# An antibody Fv against RADIALIS-like 4, change by change

The surface our binder covered was mostly helical, a mix of charged and hydrophobic side chains with loop residues at its edges. It belonged to Protein RADIALIS-like 4, from flowering plants (Mesangiospermae). Nothing here was measured: the structures were predicted, and each change's effect was inferred from the modelled interface.

The target: MASSSMSTSSWTAREDKQFEMALAKFDKDTPDRWQKIARAVGGKSTEEVKRHYELLLRDVNDIESGRYPQPRYRNTN

The starting Fv: VH: QVHLQQSGAELMKPGASVKISCKATGYTFELSYIEWVKQRPGHGLEWLGEIRPLDGRTHYNEKFKGKATFTTDTSSNTAYMQLSSLTSEDSAVYYCSRVDFVENKYYWGQGTSVTVSS VL: DIVMTQATPSIPVTPGESVSISCRSNKSLPKKYGAILFYWFLQRPGQSPRLLIFRVSNRDSGVPDRFSGSGSGTAFTLRISRVEAADVGIYFCLQLLYRPYTFGAGTKLELK

Numbering ran sequentially along each chain. At the outset, target R58 formed salt bridges with heavy-chain E35 and E50 and lay against heavy-chain Y33 and F101. Each step was made from the running best.

## Step 1: heavy-chain L31D + R57K

The predicted effect on affinity was beneficial, and both changes entered the running best. In CDR-H1, position 31 gave up its backbone hydrogen bond to target R51. In CDR-H2, arginine had bridged target D59 and D62, whereas lysine reached only D62. These losses did not explain the gain.

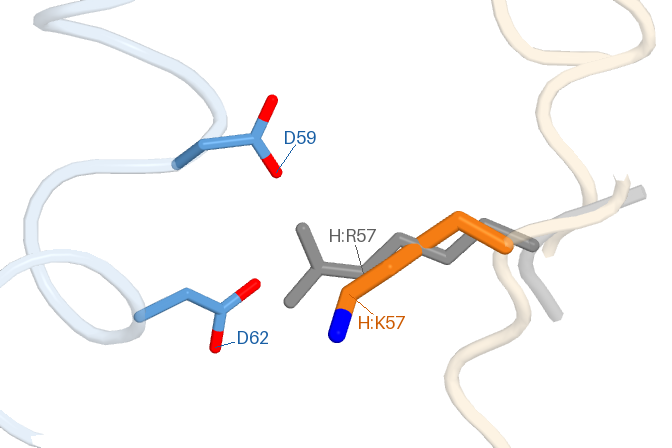
Heavy-chain R57K near target D59 and D62, with the old side chain gray, the new one orange and target residues blue. Throughout, dashed lines are the polar contacts of just the one model drawn; the text follows the consensus of the predictions, so the two can differ.

## Step 2: heavy-chain Y33G + N104E

By the model's reckoning, this variant bound far more weakly than the running best. Glycine removed the ring that had lain against target R58 and hydrogen-bonded to D59. In CDR-H3, glutamate lost asparagine's hydrogen bond to target D29, perhaps because two acids repel. The binder also shifted.

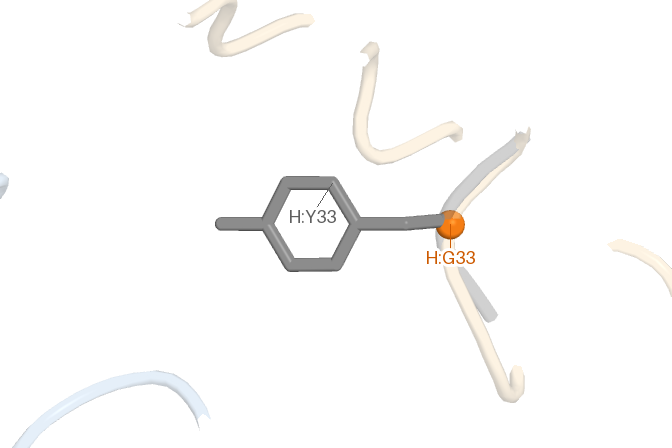
Heavy-chain Y33G, with the old binder superimposed on the new pose.

## Step 3: heavy-chain D31L + E103D, light-chain K31I + R99L

This variant showed poorer predicted binding. The restored heavy-chain L31 rested on target R51, but light-chain R99L, in CDR-L3, lost a hydrogen bond to the backbone of target R58. The other two positions had little or no contact. Heavy-chain V99 and V102 also lost backbone hydrogen bonds, suggesting a disturbed CDR-H3.

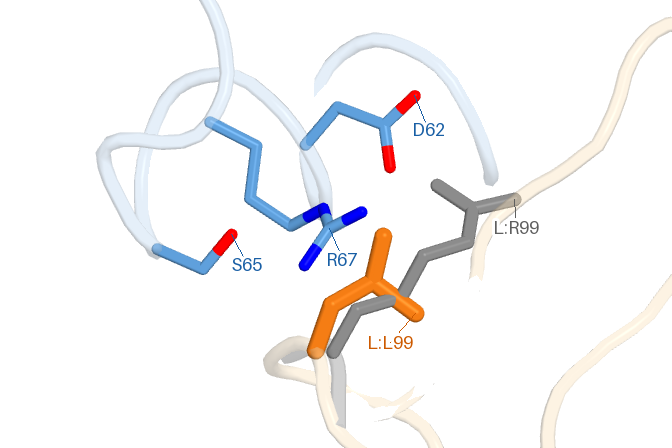
Light-chain R99L near target D62, S65 and R67, with the old binder overlaid on the new pose.

## Step 4: heavy-chain D100S, light-chain D60A

No effect on affinity was expected, so the running best stood. Serine replaced an acid close to target E54 and hydrogen-bonded to that glutamate, while light-chain position 60 stayed out of contact. The chemistry looked favorable, yet brought no clear gain.

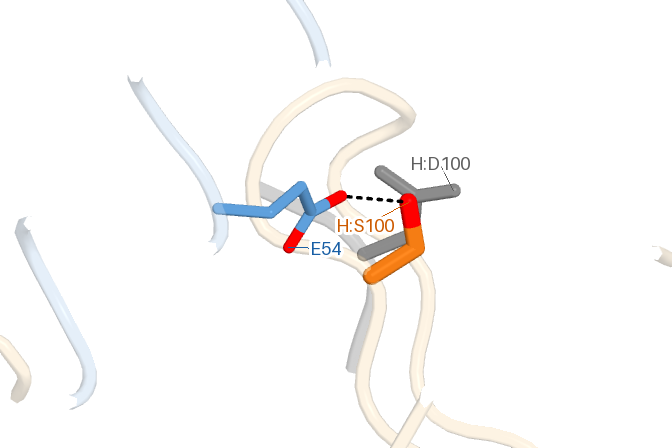
Heavy-chain D100S beside target E54.

## Step 5: heavy-chain Y33H + F101Y

The model judged this a weaker binder than the running best. Histidine still engaged target R58 but dropped the hydrogen bond to D59. The new tyrosine kept its packing on target E54, L57 and R58, yet it and heavy-chain V102 lost their backbone hydrogen bonds to E54. Either change could have been responsible.

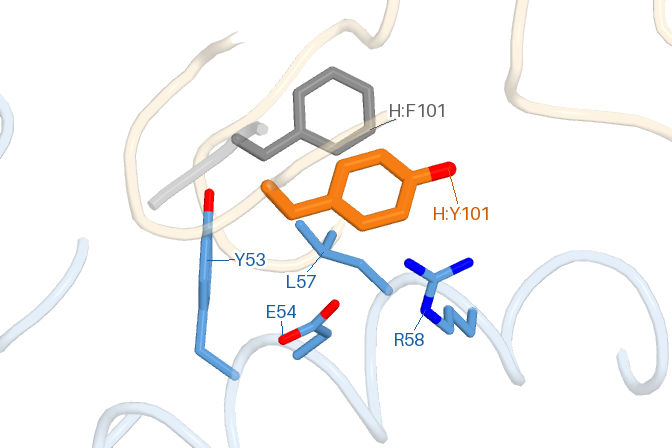
Heavy-chain F101Y among target Y53, E54, L57 and R58.

## Step 6: light-chain D60A + R99L

Predicted binding was essentially unchanged, and neither change was kept. Position 60 again made no steady contact. Leucine gave up the hydrogen bond to the backbone of target R58 and only grazed N61, so that bond appeared dispensable.

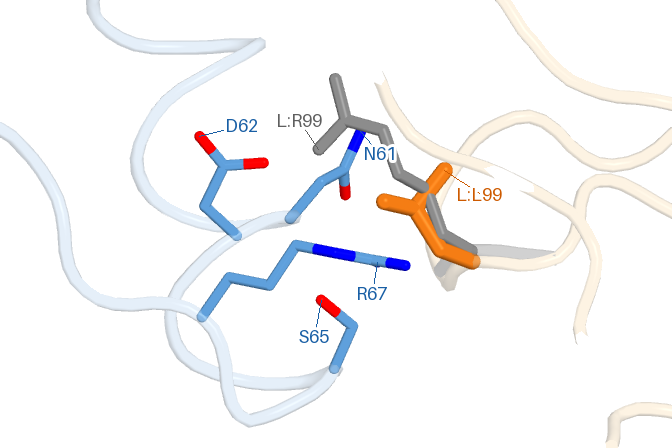
Light-chain R99L near target N61, D62, S65 and R67, with the old binder overlaid on the new pose.

## Step 7: heavy-chain Y33K + E50K + F101S + V102R

The computed effect on affinity was severely detrimental. The binder could not be placed reliably, leaving its new contacts unknown. Three of the original residues had held target R58, and the valine had touched target K50. Adding positive charges near this basic patch while removing two rings plausibly spoiled the fit.

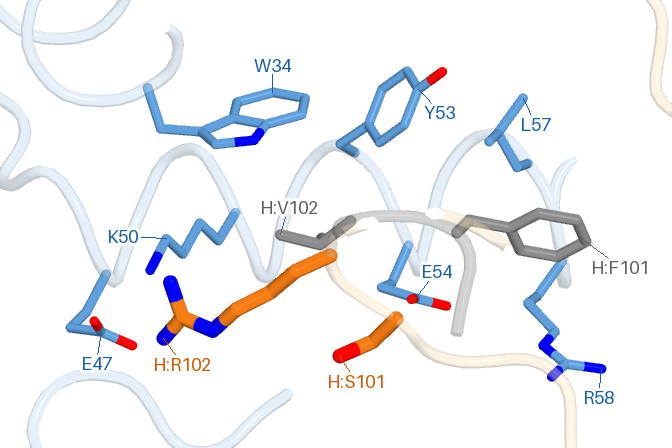
Heavy-chain V102R and F101S, overlaid on the earlier pose near target W34, K50, E54 and R58.

## Step 8: heavy-chain F101A + N104T, light-chain K32A + L37H

As modelled, this was a much weaker binder than the running best, with no dependable placement. Heavy-chain F101 and light-chain K32 had both leaned on target L57, which light-chain L37 brushed. Two alanines probably left that leucine poorly covered, while threonine may have missed asparagine's partner, target D29.

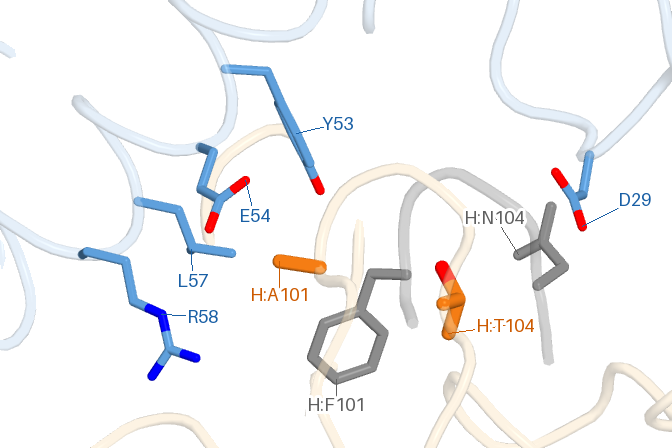
Heavy-chain F101A and N104T with target D29, Y53, E54, L57 and R58.

## Step 9: heavy-chain F101Y + N104L

The variant showed far poorer predicted binding, and its pose was uncertain. Leucine's side chain could not reproduce the hydrogen bond to target D29, and tyrosine added a hydroxyl to the ring that had met target E54, L57 and R58. Their separate costs remained unknown.

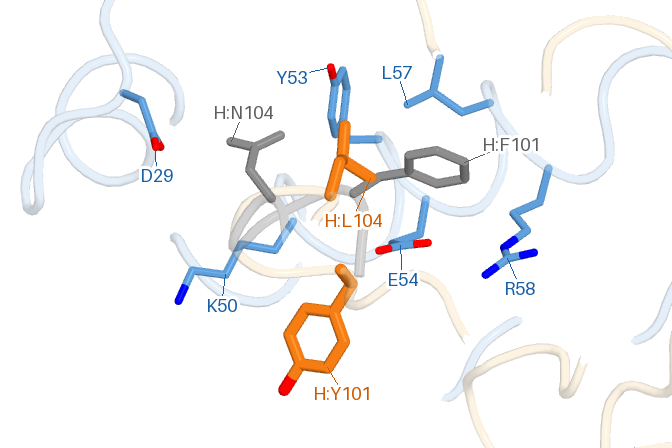
Heavy-chain F101Y and N104L, overlaid on the earlier pose near target D29, E54, L57 and R58.

## Step 10: heavy-chain D55L + V99N, light-chain Y33F + L37M

The expected effect on affinity was strongly detrimental. In CDR-L1, phenylalanine kept target L23, L56 and L57 but traded E20 for V60. Contacts at the other three positions were unaltered, although heavy-chain V102 let go of target E54. Such modest differences hardly explained so large a drop.

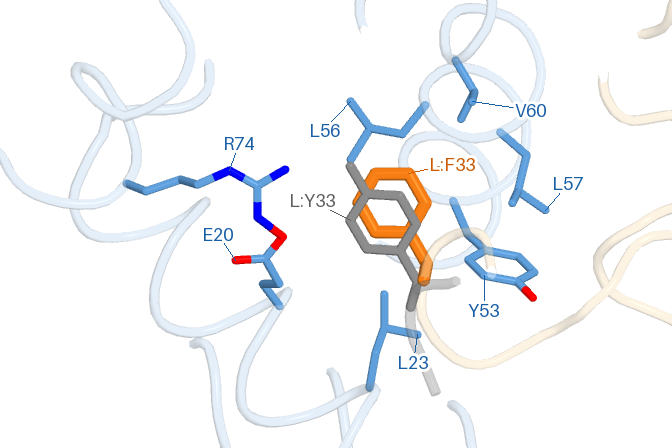
Light-chain Y33F among target E20, L23, L56, L57 and V60.

## Step 11: heavy-chain Y33W + D55P + V102Q, light-chain K32R

By the model's reckoning, this variant was weaker than the running best. Tryptophan kept target R58 but lost the bond to D59, proline made no steady contact, and arginine left target L57. Glutamine gained hydrogen bonds with target W34 and K50, but CDR-H3 lost its backbone bonds to target E54 and R58, apparently a poor trade.

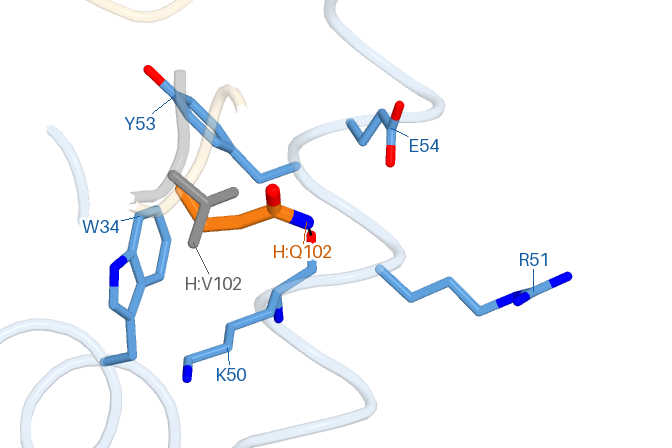
Heavy-chain V102Q near target W34, K50, Y53 and E54.

## Step 12: heavy-chain V102M, light-chain R99N

Computed binding was much poorer, and no trustworthy pose emerged. Valine had nestled against target W34, K50 and E54, a site that may not suit a longer side chain. Arginine's bond to target R58 had already seemed dispensable, making methionine the likelier, though unproven, cause.

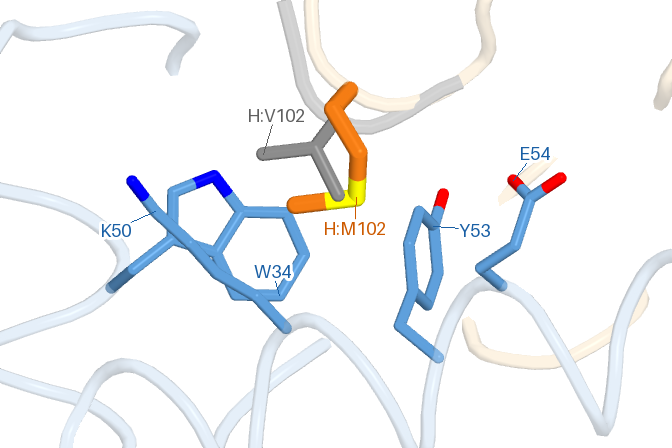
Heavy-chain V102M with target W34, K50, Y53 and E54.

## Step 13: heavy-chain F101K + N104K, light-chain L37I + F54Y

The predicted effect on affinity was heavily detrimental, again without a reliable pose. Lysine at heavy-chain 101 put positive charge where a ring had met target R58. Heavy-chain N104 and light-chain framework residue F54 had both contacted target D29, so that attachment may have suffered too.

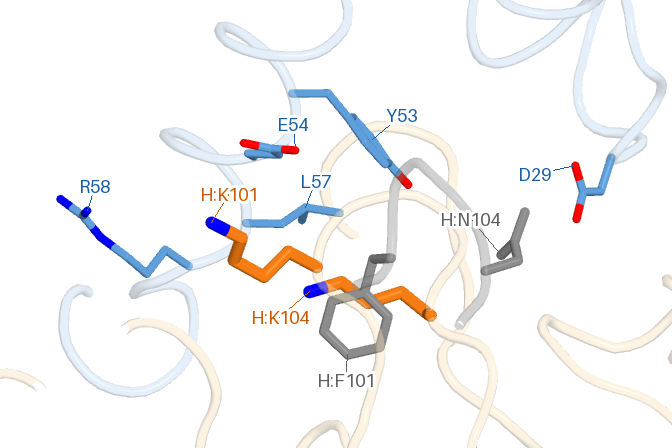
Heavy-chain F101K and N104K with target D29, Y53, E54, L57 and R58.

## Step 14: light-chain Y33W + R99N

The model rated this about as good a binder as the running best, which stayed. Tryptophan kept tyrosine's partners and added target F19 and P71, while asparagine exchanged the bond to target R58 for packing on V60. The binder shifted and lost its salt bridge to target D62, so gains and losses may have cancelled.

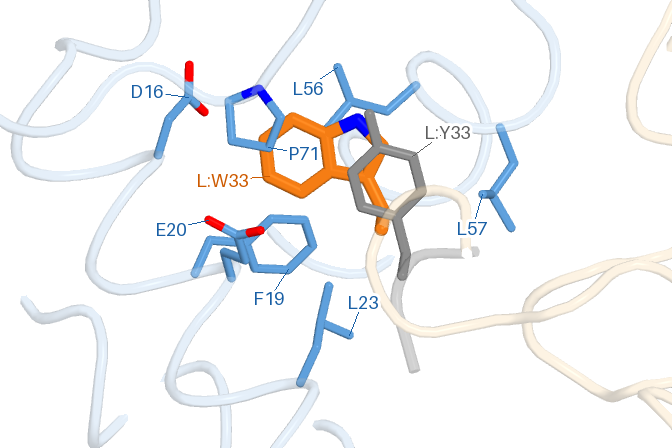
Light-chain Y33W among target F19, E20, L23, L56, L57 and P71.

## Step 15: heavy-chain R52Y + D100S, light-chain L29I + Y98E

This variant showed better predicted binding and became the running best. Tyrosine surrendered a CDR-H2 salt bridge to target D59 and only skimmed R51 and L55. Serine again replaced a like-charge pairing with a hydrogen bond to target E54. Neither light-chain position made steady contact.

The binder shifted, settling heavy-chain V102 against target Y53 and light-chain L37 against target L57. Because D100S had brought no gain in step 4, the benefit seemed to require at least one companion change.

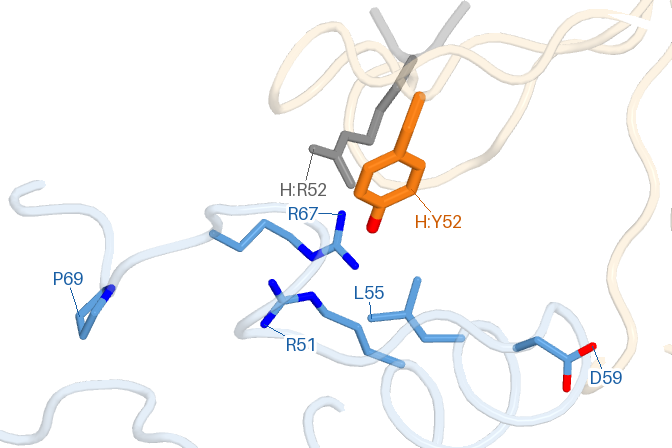
Heavy-chain R52Y near target R51, L55 and D59.

## Step 16: heavy-chain Y52R + S100D, light-chain K32R + D60S

The modelled effect on affinity was detrimental. The reversions restored the salt bridge to target D59 but returned an acid beside target E54. Light-chain K32 had by now held target L57 and D59, whereas arginine merely brushed L57 and V60. Light-chain position 60 remained out of contact. The pose moved, and heavy-chain V102 lost target Y53 and E54.

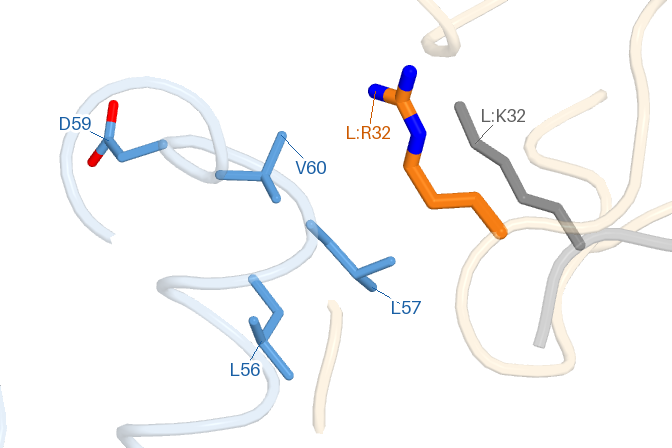
Light-chain K32R near target L56, L57, D59 and V60.

## The resulting design

The best design came from step 15 and was predicted to bind far better than the start. It carried heavy-chain L31D + R52Y + R57K + D100S and light-chain L29I + Y98E.

Its sequence: VH: QVHLQQSGAELMKPGASVKISCKATGYTFEDSYIEWVKQRPGHGLEWLGEIYPLDGKTHYNEKFKGKATFTTDTSSNTAYMQLSSLTSEDSAVYYCSRVSFVENKYYWGQGTSVTVSS VL: DIVMTQATPSIPVTPGESVSISCRSNKSIPKKYGAILFYWFLQRPGQSPRLLIFRVSNRDSGVPDRFSGSGSGTAFTLRISRVEAADVGIYFCLQLLERPYTFGAGTKLELK

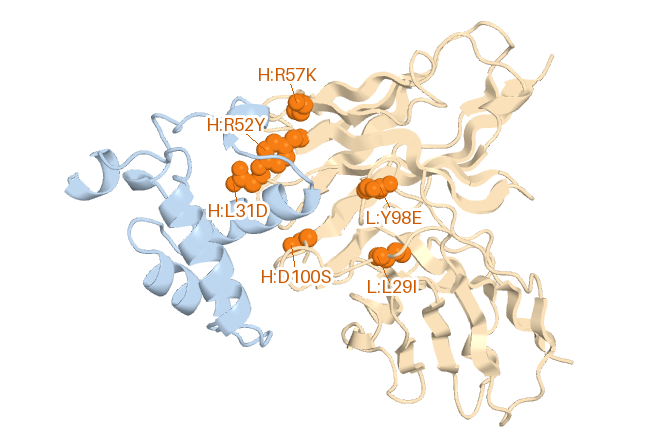
The final complex, with the target pale blue, the binder pale orange and side chains differing from the start as orange spheres.

## What this target wanted

Changes always came in groups, so preferences at single positions remained inferences. The predictions favored a heavy-chain CDR-H3 whose backbone bonded to target E54 and R58. Within it, they favored phenylalanine at 101 against target Y53, L57 and R58, compact valine at 102 by target W34, and asparagine at 104 for target D29. A small, neutral serine at 100 suited target E54, though it did not appear sufficient alone.

Around that loop, they favored heavy-chain Y33 on target R58, light-chain K32 at target L57 and D59, and tyrosine or tryptophan at light-chain 33 over the target's leucines. Light-chain R99 appeared replaceable.

They disfavored designs that stripped the central rings, lengthened heavy-chain V102, replaced heavy-chain N104 or crowded target R58 with positive charge.